Recognition of a plasmid stabilization protein by a designed minibinder

The binder covers an exposed strand edge on a plasmid stabilization protein from Thermotogae, together with a neighboring strand and a lysine-bearing loop. This surface offers backbone groups for hydrogen bonding, a few nonpolar side chains and several positive charges.

The target sequence is: MSSWKTRFHPEALKEVERMDGQIKSLAKSKLKQISANPFVGIAVGNKHGIDLTGYYKAYFFKKKFRIVYSIDSDSRTIFVVSINKREDLLAYNNAFKRRQKGD

The starting binder, 90 residues long, is: DNATLEVTKLPGDQYSIEMTVNGNSVSSQVPGDKPDEDNVDELIDDLADEVREASPSQRERLAEQMAEAAGIGSDFLKRMFDEVWRRANQ

The two are predicted to dock like this:
């Protein structure tokens, strides 16, 4: 069974690169888990007035961080759009700003 | 109806779970043998949040559906739904 390919929105890549080493390592470990089966994430819909239909969320570091990503089954690719501390709507707002055209 | 829980057994001892309350949906695929992960723990929180937003009659419907789904034979699903209710009542 092959892993899914992972791509990053440029801003999400910056978010990972700014993490301290321990948190960054946990983020990479969670991304590896998602690439093995991206459907272990939780589907994100229209919540809190933010429409992220077609997007998924996953958590790491005792749920203190949230990853938001989309799944392209045709190319077997995961597109990571945000990785942020788990605060009210931060990751969701960032993902909404960065979502792909045609979502 | 405005409150439904759907659970589907998938190959490889996996389960697809979808709960819809008043148009808000929470869904994920969970393995039947991994009781403690950050994603599963958050799924439990998200499901509990929807239960808290449900009316008394919707809660009765969801509780019945959870009990039926737990009878599919996964101890993990039973423990997960028990924890959903425990958190919803906090």
């Amino acid at each position: 069974m092959s892993s899914w390919k992972t791509r990053f929105h440029p801003e999400a890549l910056k978010e990972v690169e700014r993490m301290d080493g321990q948190i960054k390592s946990l983020a990479k470990s969670k991304l590896k888990q998602i690439s093995a089966n991206p459907f272990v994430g939780i589907a994100v819909g229209n919540k809190h007035g933010i429409d992220l239909t077609g997007y998924y969320k996953a958590y790491f570091f005792k749920k203190k961080f949230r990853i938001v990503y989309s799944i392209d089954s045709d190319s077997r690719t995961i597109f990571v759009v945000s990785i942020n501390k788990r605060e009210d709507l931060l990751a969701y707002n960032n993902a909404f700003k960065r979502r792909q055209k045609g979502d | 109806d405005n409150a439904t829980l759907e659970v589907t057994k998938l190959p490889g001892d996996q389960y697809s779970i979808e709960m819809t309350v008043n148009g808000n949906s929470v869904s994920s695929q969970v393995p039947g043998d991994k009781p403690d992960e950050d994603n599963v723990d958050e799924l439990i929180d998200d499901l509990a949040d929807e239960v808290r937003e449900a009316s008394p009659s919707q809660r009765e419907r969801l509780a019945e559906q959870m009990a039926e789904a737990a009878g599919i034979g996964s101890d993990f699903l039973k423990r997960m739904f028990d924890e959903v209710w425990r958190r919803a009542n906090q």

At the outset, the binder's third strand pairs with the backbone of target F39 and A43. Its first helix lies across target I42 and Y59 and presents acidic side chains to target K47, K57, K63 and R86. All structures and effects on binding described here are computed, and none has been tested by experiment. Mutations are always in the binder, and each variant is compared with its parent, the best design up to that point.

The first variant combines G32A, in a loop with no steady target contact, and N39Q, in the first helix, where asparagine rests on target A58 and hydrogen-bonds to the backbone of target Y59. The pair is predicted to favor binding and is carried forward. Q39 keeps both contacts and also reaches the backbone of target V40, while binder E42 gains a hydrogen bond to target Y59. The longer reach of glutamine is a plausible cause, although G32A may contribute.

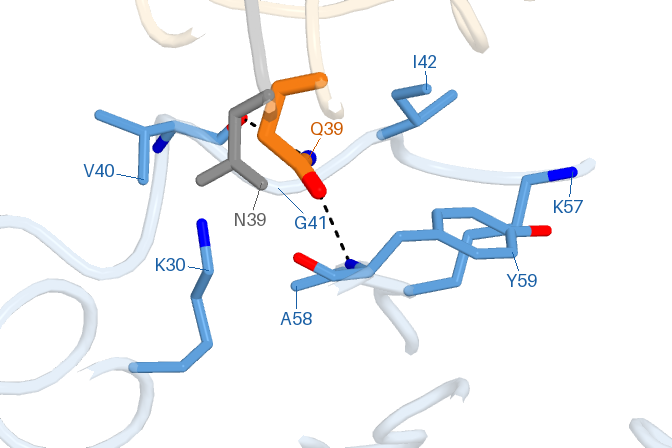
N39Q beside target V40, A58 and Y59, with the old side chain gray, the new one orange and target residues blue. Dashes in these pictures mark polar contacts in a single prediction; the text goes by what most predictions agree on, which may be fewer bonds.

T20E changes a second-strand residue with no lasting target contact, and S25W replaces a third-strand serine that grazes target A43, G45 and K47. Against the parent, this variant loses on predicted affinity. W25 lies against target A43, V44 and G45 and pairs with the G45 backbone, but binder E42 stops packing against target K63. Added contact need not improve a design, and either mutation could be responsible.

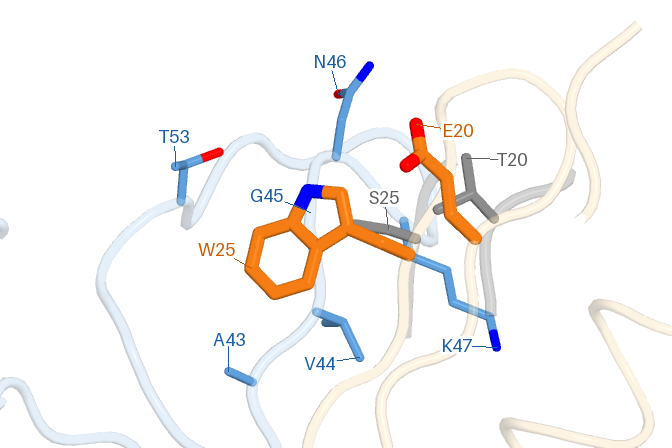
S25W and T20E, with target A43, V44 and G45.

D38E lengthens a first-helix aspartate that nestles against target Y59, K62 and K63 and hydrogen-bonds to the backbone of both lysines. After this mutation, the computed affinity is lower. E38 retains only its packing with K63, and binder D41 and E42 lose contacts too. Since the charge is unchanged, the target loop probably needs the carboxylate at the shorter distance that aspartate provides.

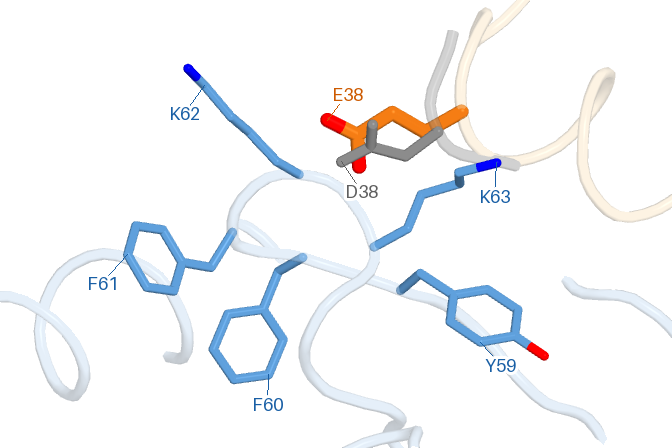
D38E beside target Y59, K62 and K63.

The same D38E mutation is next paired with L43Y, which replaces a first-helix leucine lying against target I42. In the parent, the combination appears strongly unfavorable to modeled binding. No reliable bound arrangement emerges, so new contacts cannot be assigned. The loss exceeds that with D38E alone, suggesting that the bulky tyrosine is poorly accommodated, at least alongside E38.

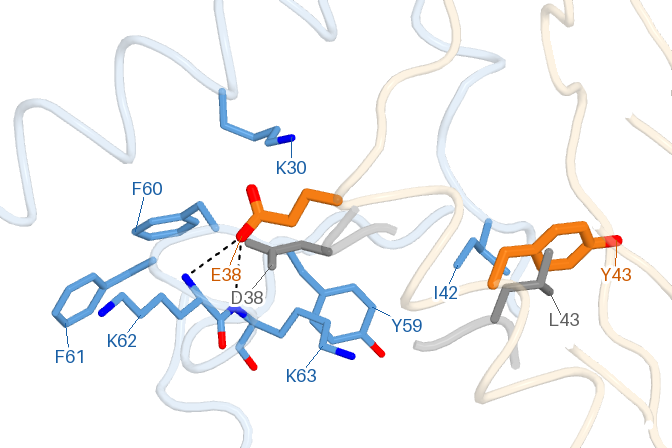
D38E and L43Y, with target I42, Y59, K62 and K63.

L47M exchanges a first-helix leucine that has no steady contact with the target. This variant beats the parent on predicted affinity and takes its place. M47 makes no steady contact either, but binder Q39 gains a hydrogen bond to the backbone of target K57. The flexible methionine may adjust how the helix sits, an indirect effect that the contacts cannot establish.

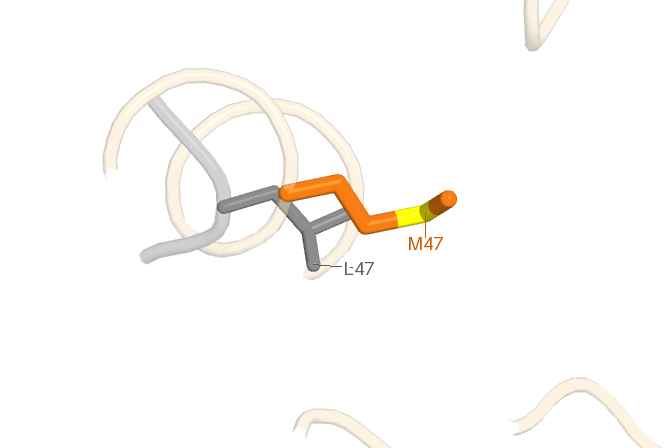
L47M, with no target residue near enough to be drawn.

L43D puts a short, charged side chain in place of the leucine, which in this parent lightly touches target I42. The expected affinity is then far lower, and the binder finds no convincing position on the target. A carboxylate is costly to remove from water and probably cannot replace leucine's nonpolar packing, whether against the target or within the binder.

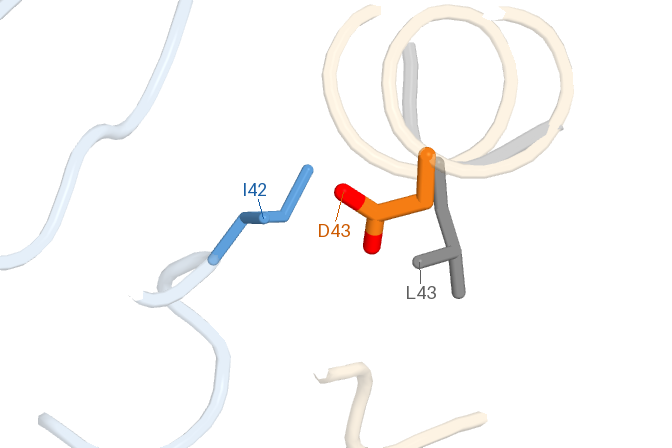
L43D near target I42, with the variant laid onto the parent's pose.

Q14L replaces a second-strand glutamine that hydrogen-bonds to target N37. The mutation seems, by computation, to favor binding, and it is retained. L14 gives up the hydrogen bond and only brushes N37. An exposed hydrogen bond may be worth little in competition with water, but the contacts do not explain the gain.

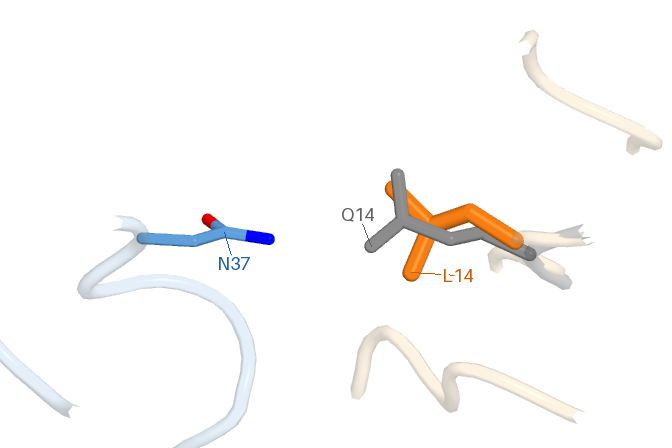
Q14L beside target N37.

Q39P alters the glutamine that now rests on target A58 and bonds to the backbone of target V40, K57 and Y59. Against the parent, the variant loses heavily on predicted affinity, and its placement becomes uncertain. Proline cannot make glutamine's hydrogen bonds and restricts the helical backbone, and either property could disturb this central part of the interface.

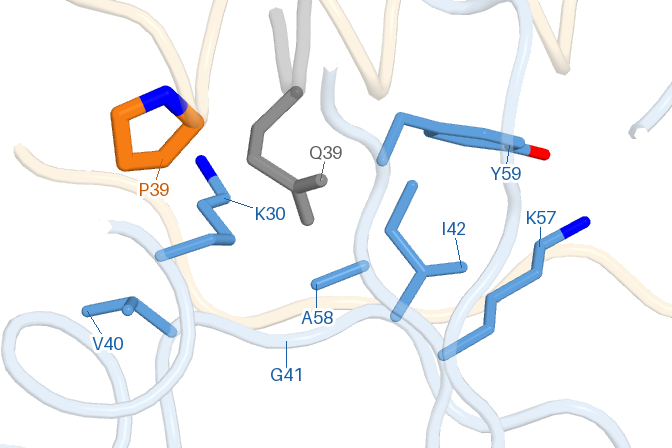
Q39P among target V40, K57, A58 and Y59.

Q39M replaces the same hydrogen-bonding glutamine with a nonpolar side chain of similar length. The modeled affinity is about the same, and the parent keeps Q39. Methionine fits against target G41, I42, A58 and Y59. Packing apparently compensates for the missing hydrogen bonds, suggesting that reach and flexibility matter more here than the amide itself.

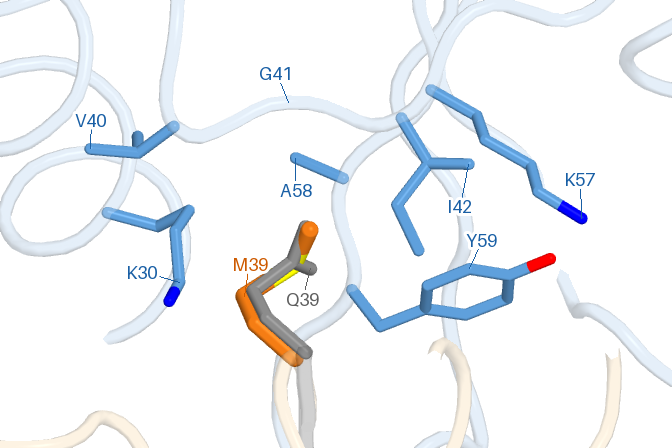
Q39M among target G41, I42, A58 and Y59.

S27W and Q29T both lie in the third strand. Binder S27 pairs with the backbone of target A43, while Q29 pairs with and leans on target F39 and hydrogen-bonds to target N37. Together the mutations are predicted to be unfavorable to binding. The strand pairing survives, W27 adds packing with target A43 and Y56, and T29 adds a bond to the F39 backbone but loses the one to N37. That loss or the bulk of tryptophan may be the cost, but the two cannot be separated.

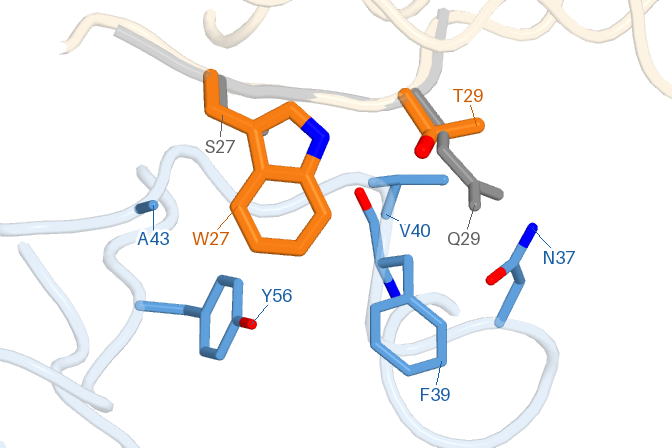
S27W and Q29T, with target N37, F39, A43 and Y56.

S27Q changes the serine paired with target A43, and E42I removes a first-helix glutamate that forms salt bridges with target K57, K63 and R86 and also contacts target I42 and Y59. The variant roughly ties with the parent on computed affinity and is not adopted. Q27 preserves the backbone pairing. The new isoleucine still packs against target I42, Y59 and K63, although the glutamate's salt bridges vanish, as does that from binder D45 to target K63. Nonpolar contact may offset the lost charge pairs, unless Q27 supplies the compensation.

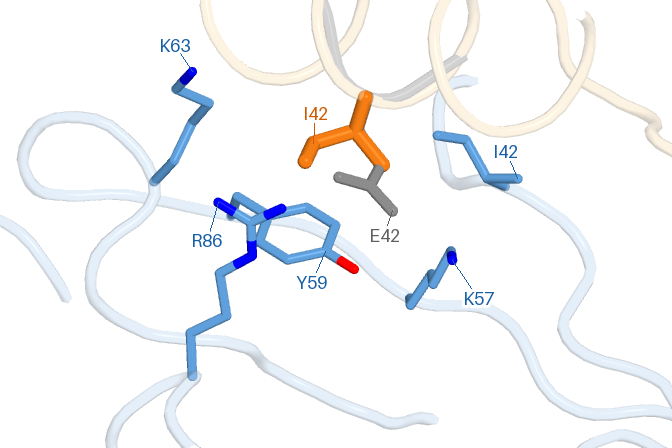
E42I among target I42, K57, Y59, K63 and R86.

D13N neutralizes a loop residue without steady target contact, and D46V removes a first-helix salt bridge to target K57. After these mutations the predicted affinity is higher, and both pass into the parent. V46 just grazes target V44. Binder S25 and D38 gain hydrogen bonds to the backbone of target G45 and F61, respectively, while binder E42 loses its salt bridge to target K57 and its hydrogen bond to target Y59. The binder may be settling more closely along the target backbone, though neither mutation can be credited alone.

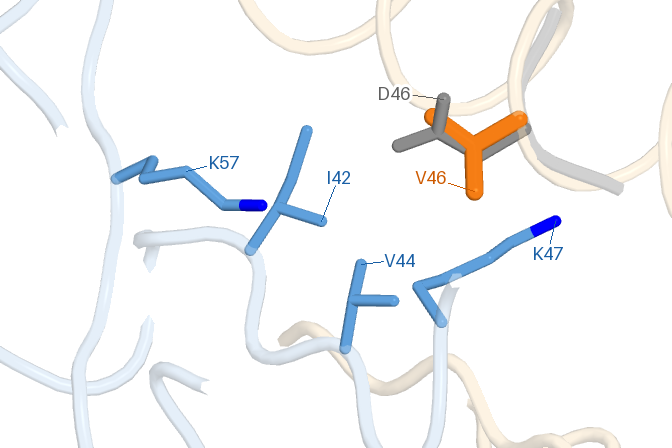
D46V near target V44 and K57.

N24H changes a third-strand asparagine that skims target G45, N46 and K47, and L43E introduces an acid where leucine meets target I42. The pair appears highly unfavorable to modeled binding and yields no dependable complex. An effect of H24 cannot be excluded, but the resemblance to L43D points to a need for nonpolar packing at position 43.

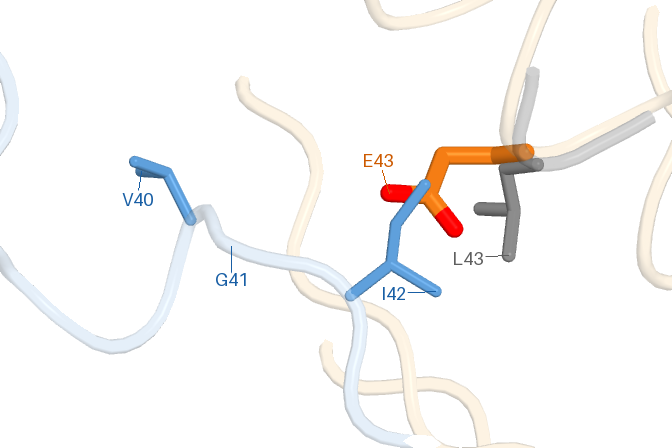
L43E near target V40, G41 and I42, with the variant laid onto the parent's pose.

S25Y enlarges the serine now paired with the backbone of target G45, and D36F replaces a loop aspartate that forms a salt bridge with target K30. This variant falls behind the parent in expected affinity. Y25 keeps the pairing and lies against target V44 and G45, whereas F36 finds no steady partner, and binder R87 comes close to the similarly charged target K63. Poorer electrostatics could account for the result.

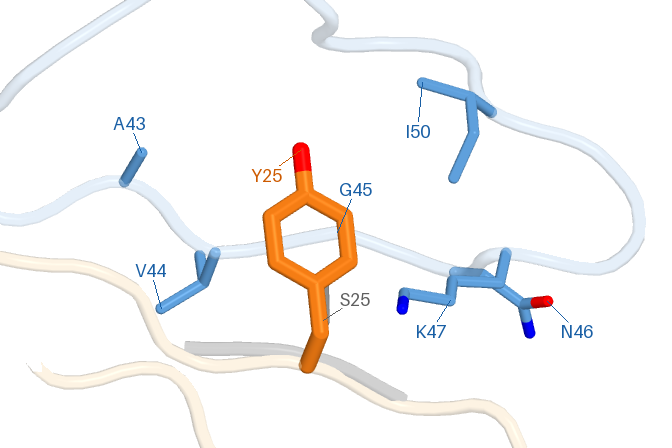
S25Y beside target V44 and G45.

I72G removes a side chain from the second helix, where isoleucine has no regular contact with the target. The computed affinity is essentially unchanged, and the parent stays as it is. G72 also lacks target contacts, consistent with a position outside the interface, though this says little about the stability of the binder's fold.

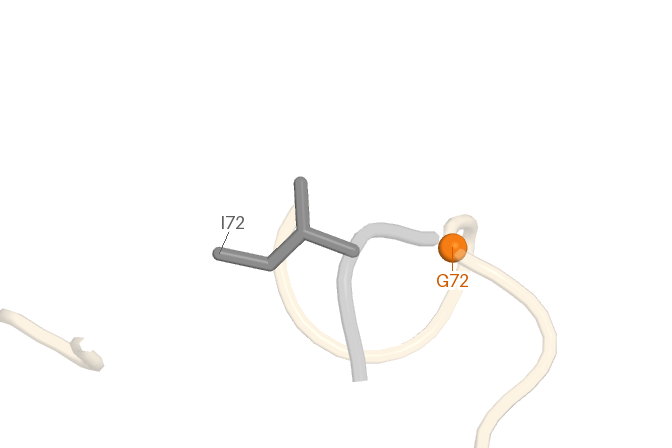
I72G, with no target residue near enough to be drawn.

D38W replaces the aspartate that now bonds to the backbone of target F61, K62 and K63 and also lies against target Y59 and F60. The mutation is predicted to disfavor binding. W38 touches only the two lysines and makes none of those hydrogen bonds, and binder Q39 loses its bond to target V40. As with glutamate, a larger side chain seems unable to reproduce aspartate's fit to the loop.

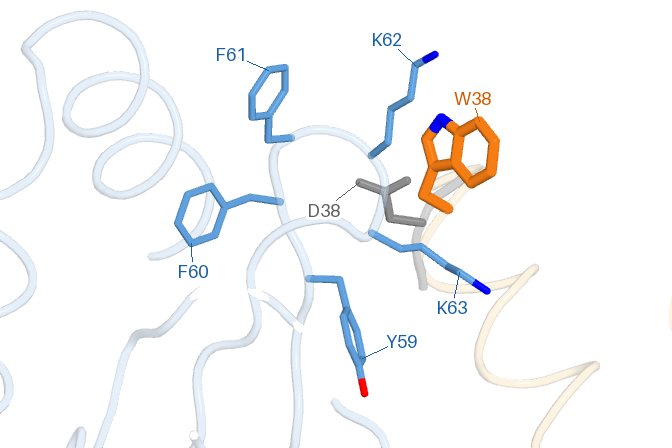
D38W beside target F61, K62 and K63.

D36F is now made alone, again removing the partner of target K30. Against the parent, it loses on modeled affinity. F36 has no steady target contact, and binder R87 once more approaches target K63. This supports a useful role for the salt bridge and shows that D36F could explain the earlier loss with S25Y, leaving the effect of the tyrosine unresolved.

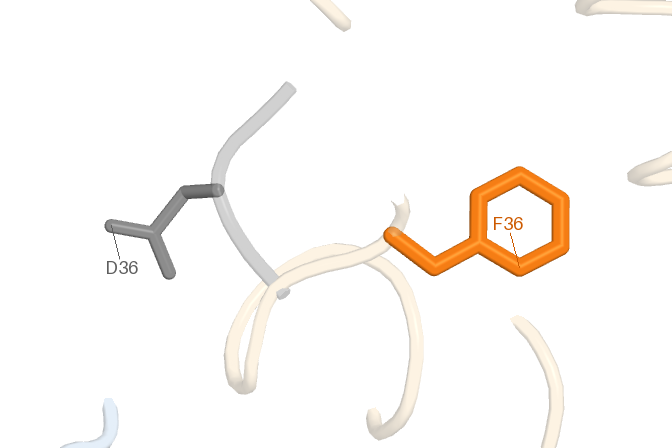
D36F, with the parent laid onto the variant's pose and no target residue near enough to be drawn.

E50D shortens a first-helix glutamate that forms a salt bridge with target K47. Afterward the predicted affinity is about the same, and E50 is kept. D50 makes the same salt bridge, probably because a flexible lysine can follow a carboxylate more readily than the target backbone facing binder D38 can.

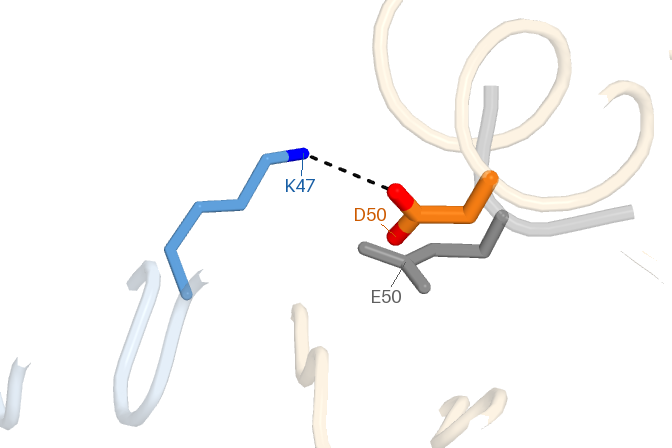
E50D beside target K47.

The best design carries D13N, Q14L, G32A, N39Q, D46V and L47M. It is predicted to bind far better than the starting binder, and its interface is modeled with confidence.

Its sequence is: DNATLEVTKLPGNLYSIEMTVNGNSVSSQVPADKPDEDQVDELIDVMADEVREASPSQRERLAEQMAEAAGIGSDFLKRMFDEVWRRANQ

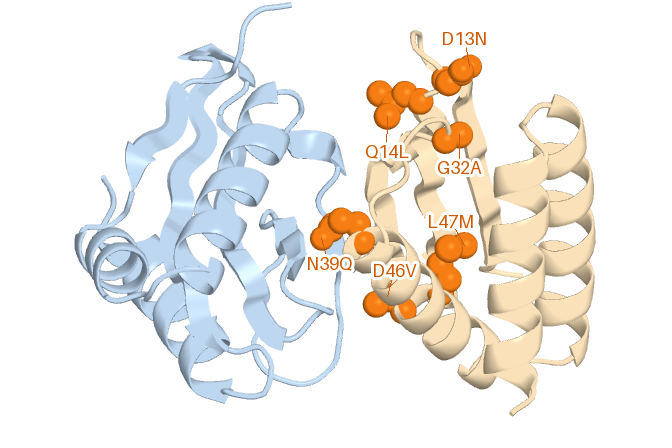
The final complex, with the target pale blue, the binder pale orange and side chains that differ from the start as orange spheres.

The predictions favor a binder that recognizes this target's backbone with both a strand and a helix. Binder positions 25, 27 and 29 pair with target G45, A43 and F39, and binder S28 bonds to the backbone of target V40 and G41. Modest polar side chains suffice along this strand, and no variant with an aromatic residue at 25 or 27 improves on its parent, although each carries a second mutation. On the helix, the preferences are aspartate at 38 for the backbone of the target loop from F61 to K63, a long, flexible glutamine or methionine at 39 over target A58, and leucine at 43 against target I42.

Charge is favored selectively. Binder D36 is worth keeping opposite target K30, and either acid serves at 50 opposite target K47. Binder D41, E42 and D45 surround target K63, yet the acids at 42 and 46 can give way to nonpolar residues without predicted loss in the combinations tried. The changes to avoid are a larger residue at 38, proline at 39, phenylalanine at 36, and an acid, or probably a bulky aromatic ring, at 43.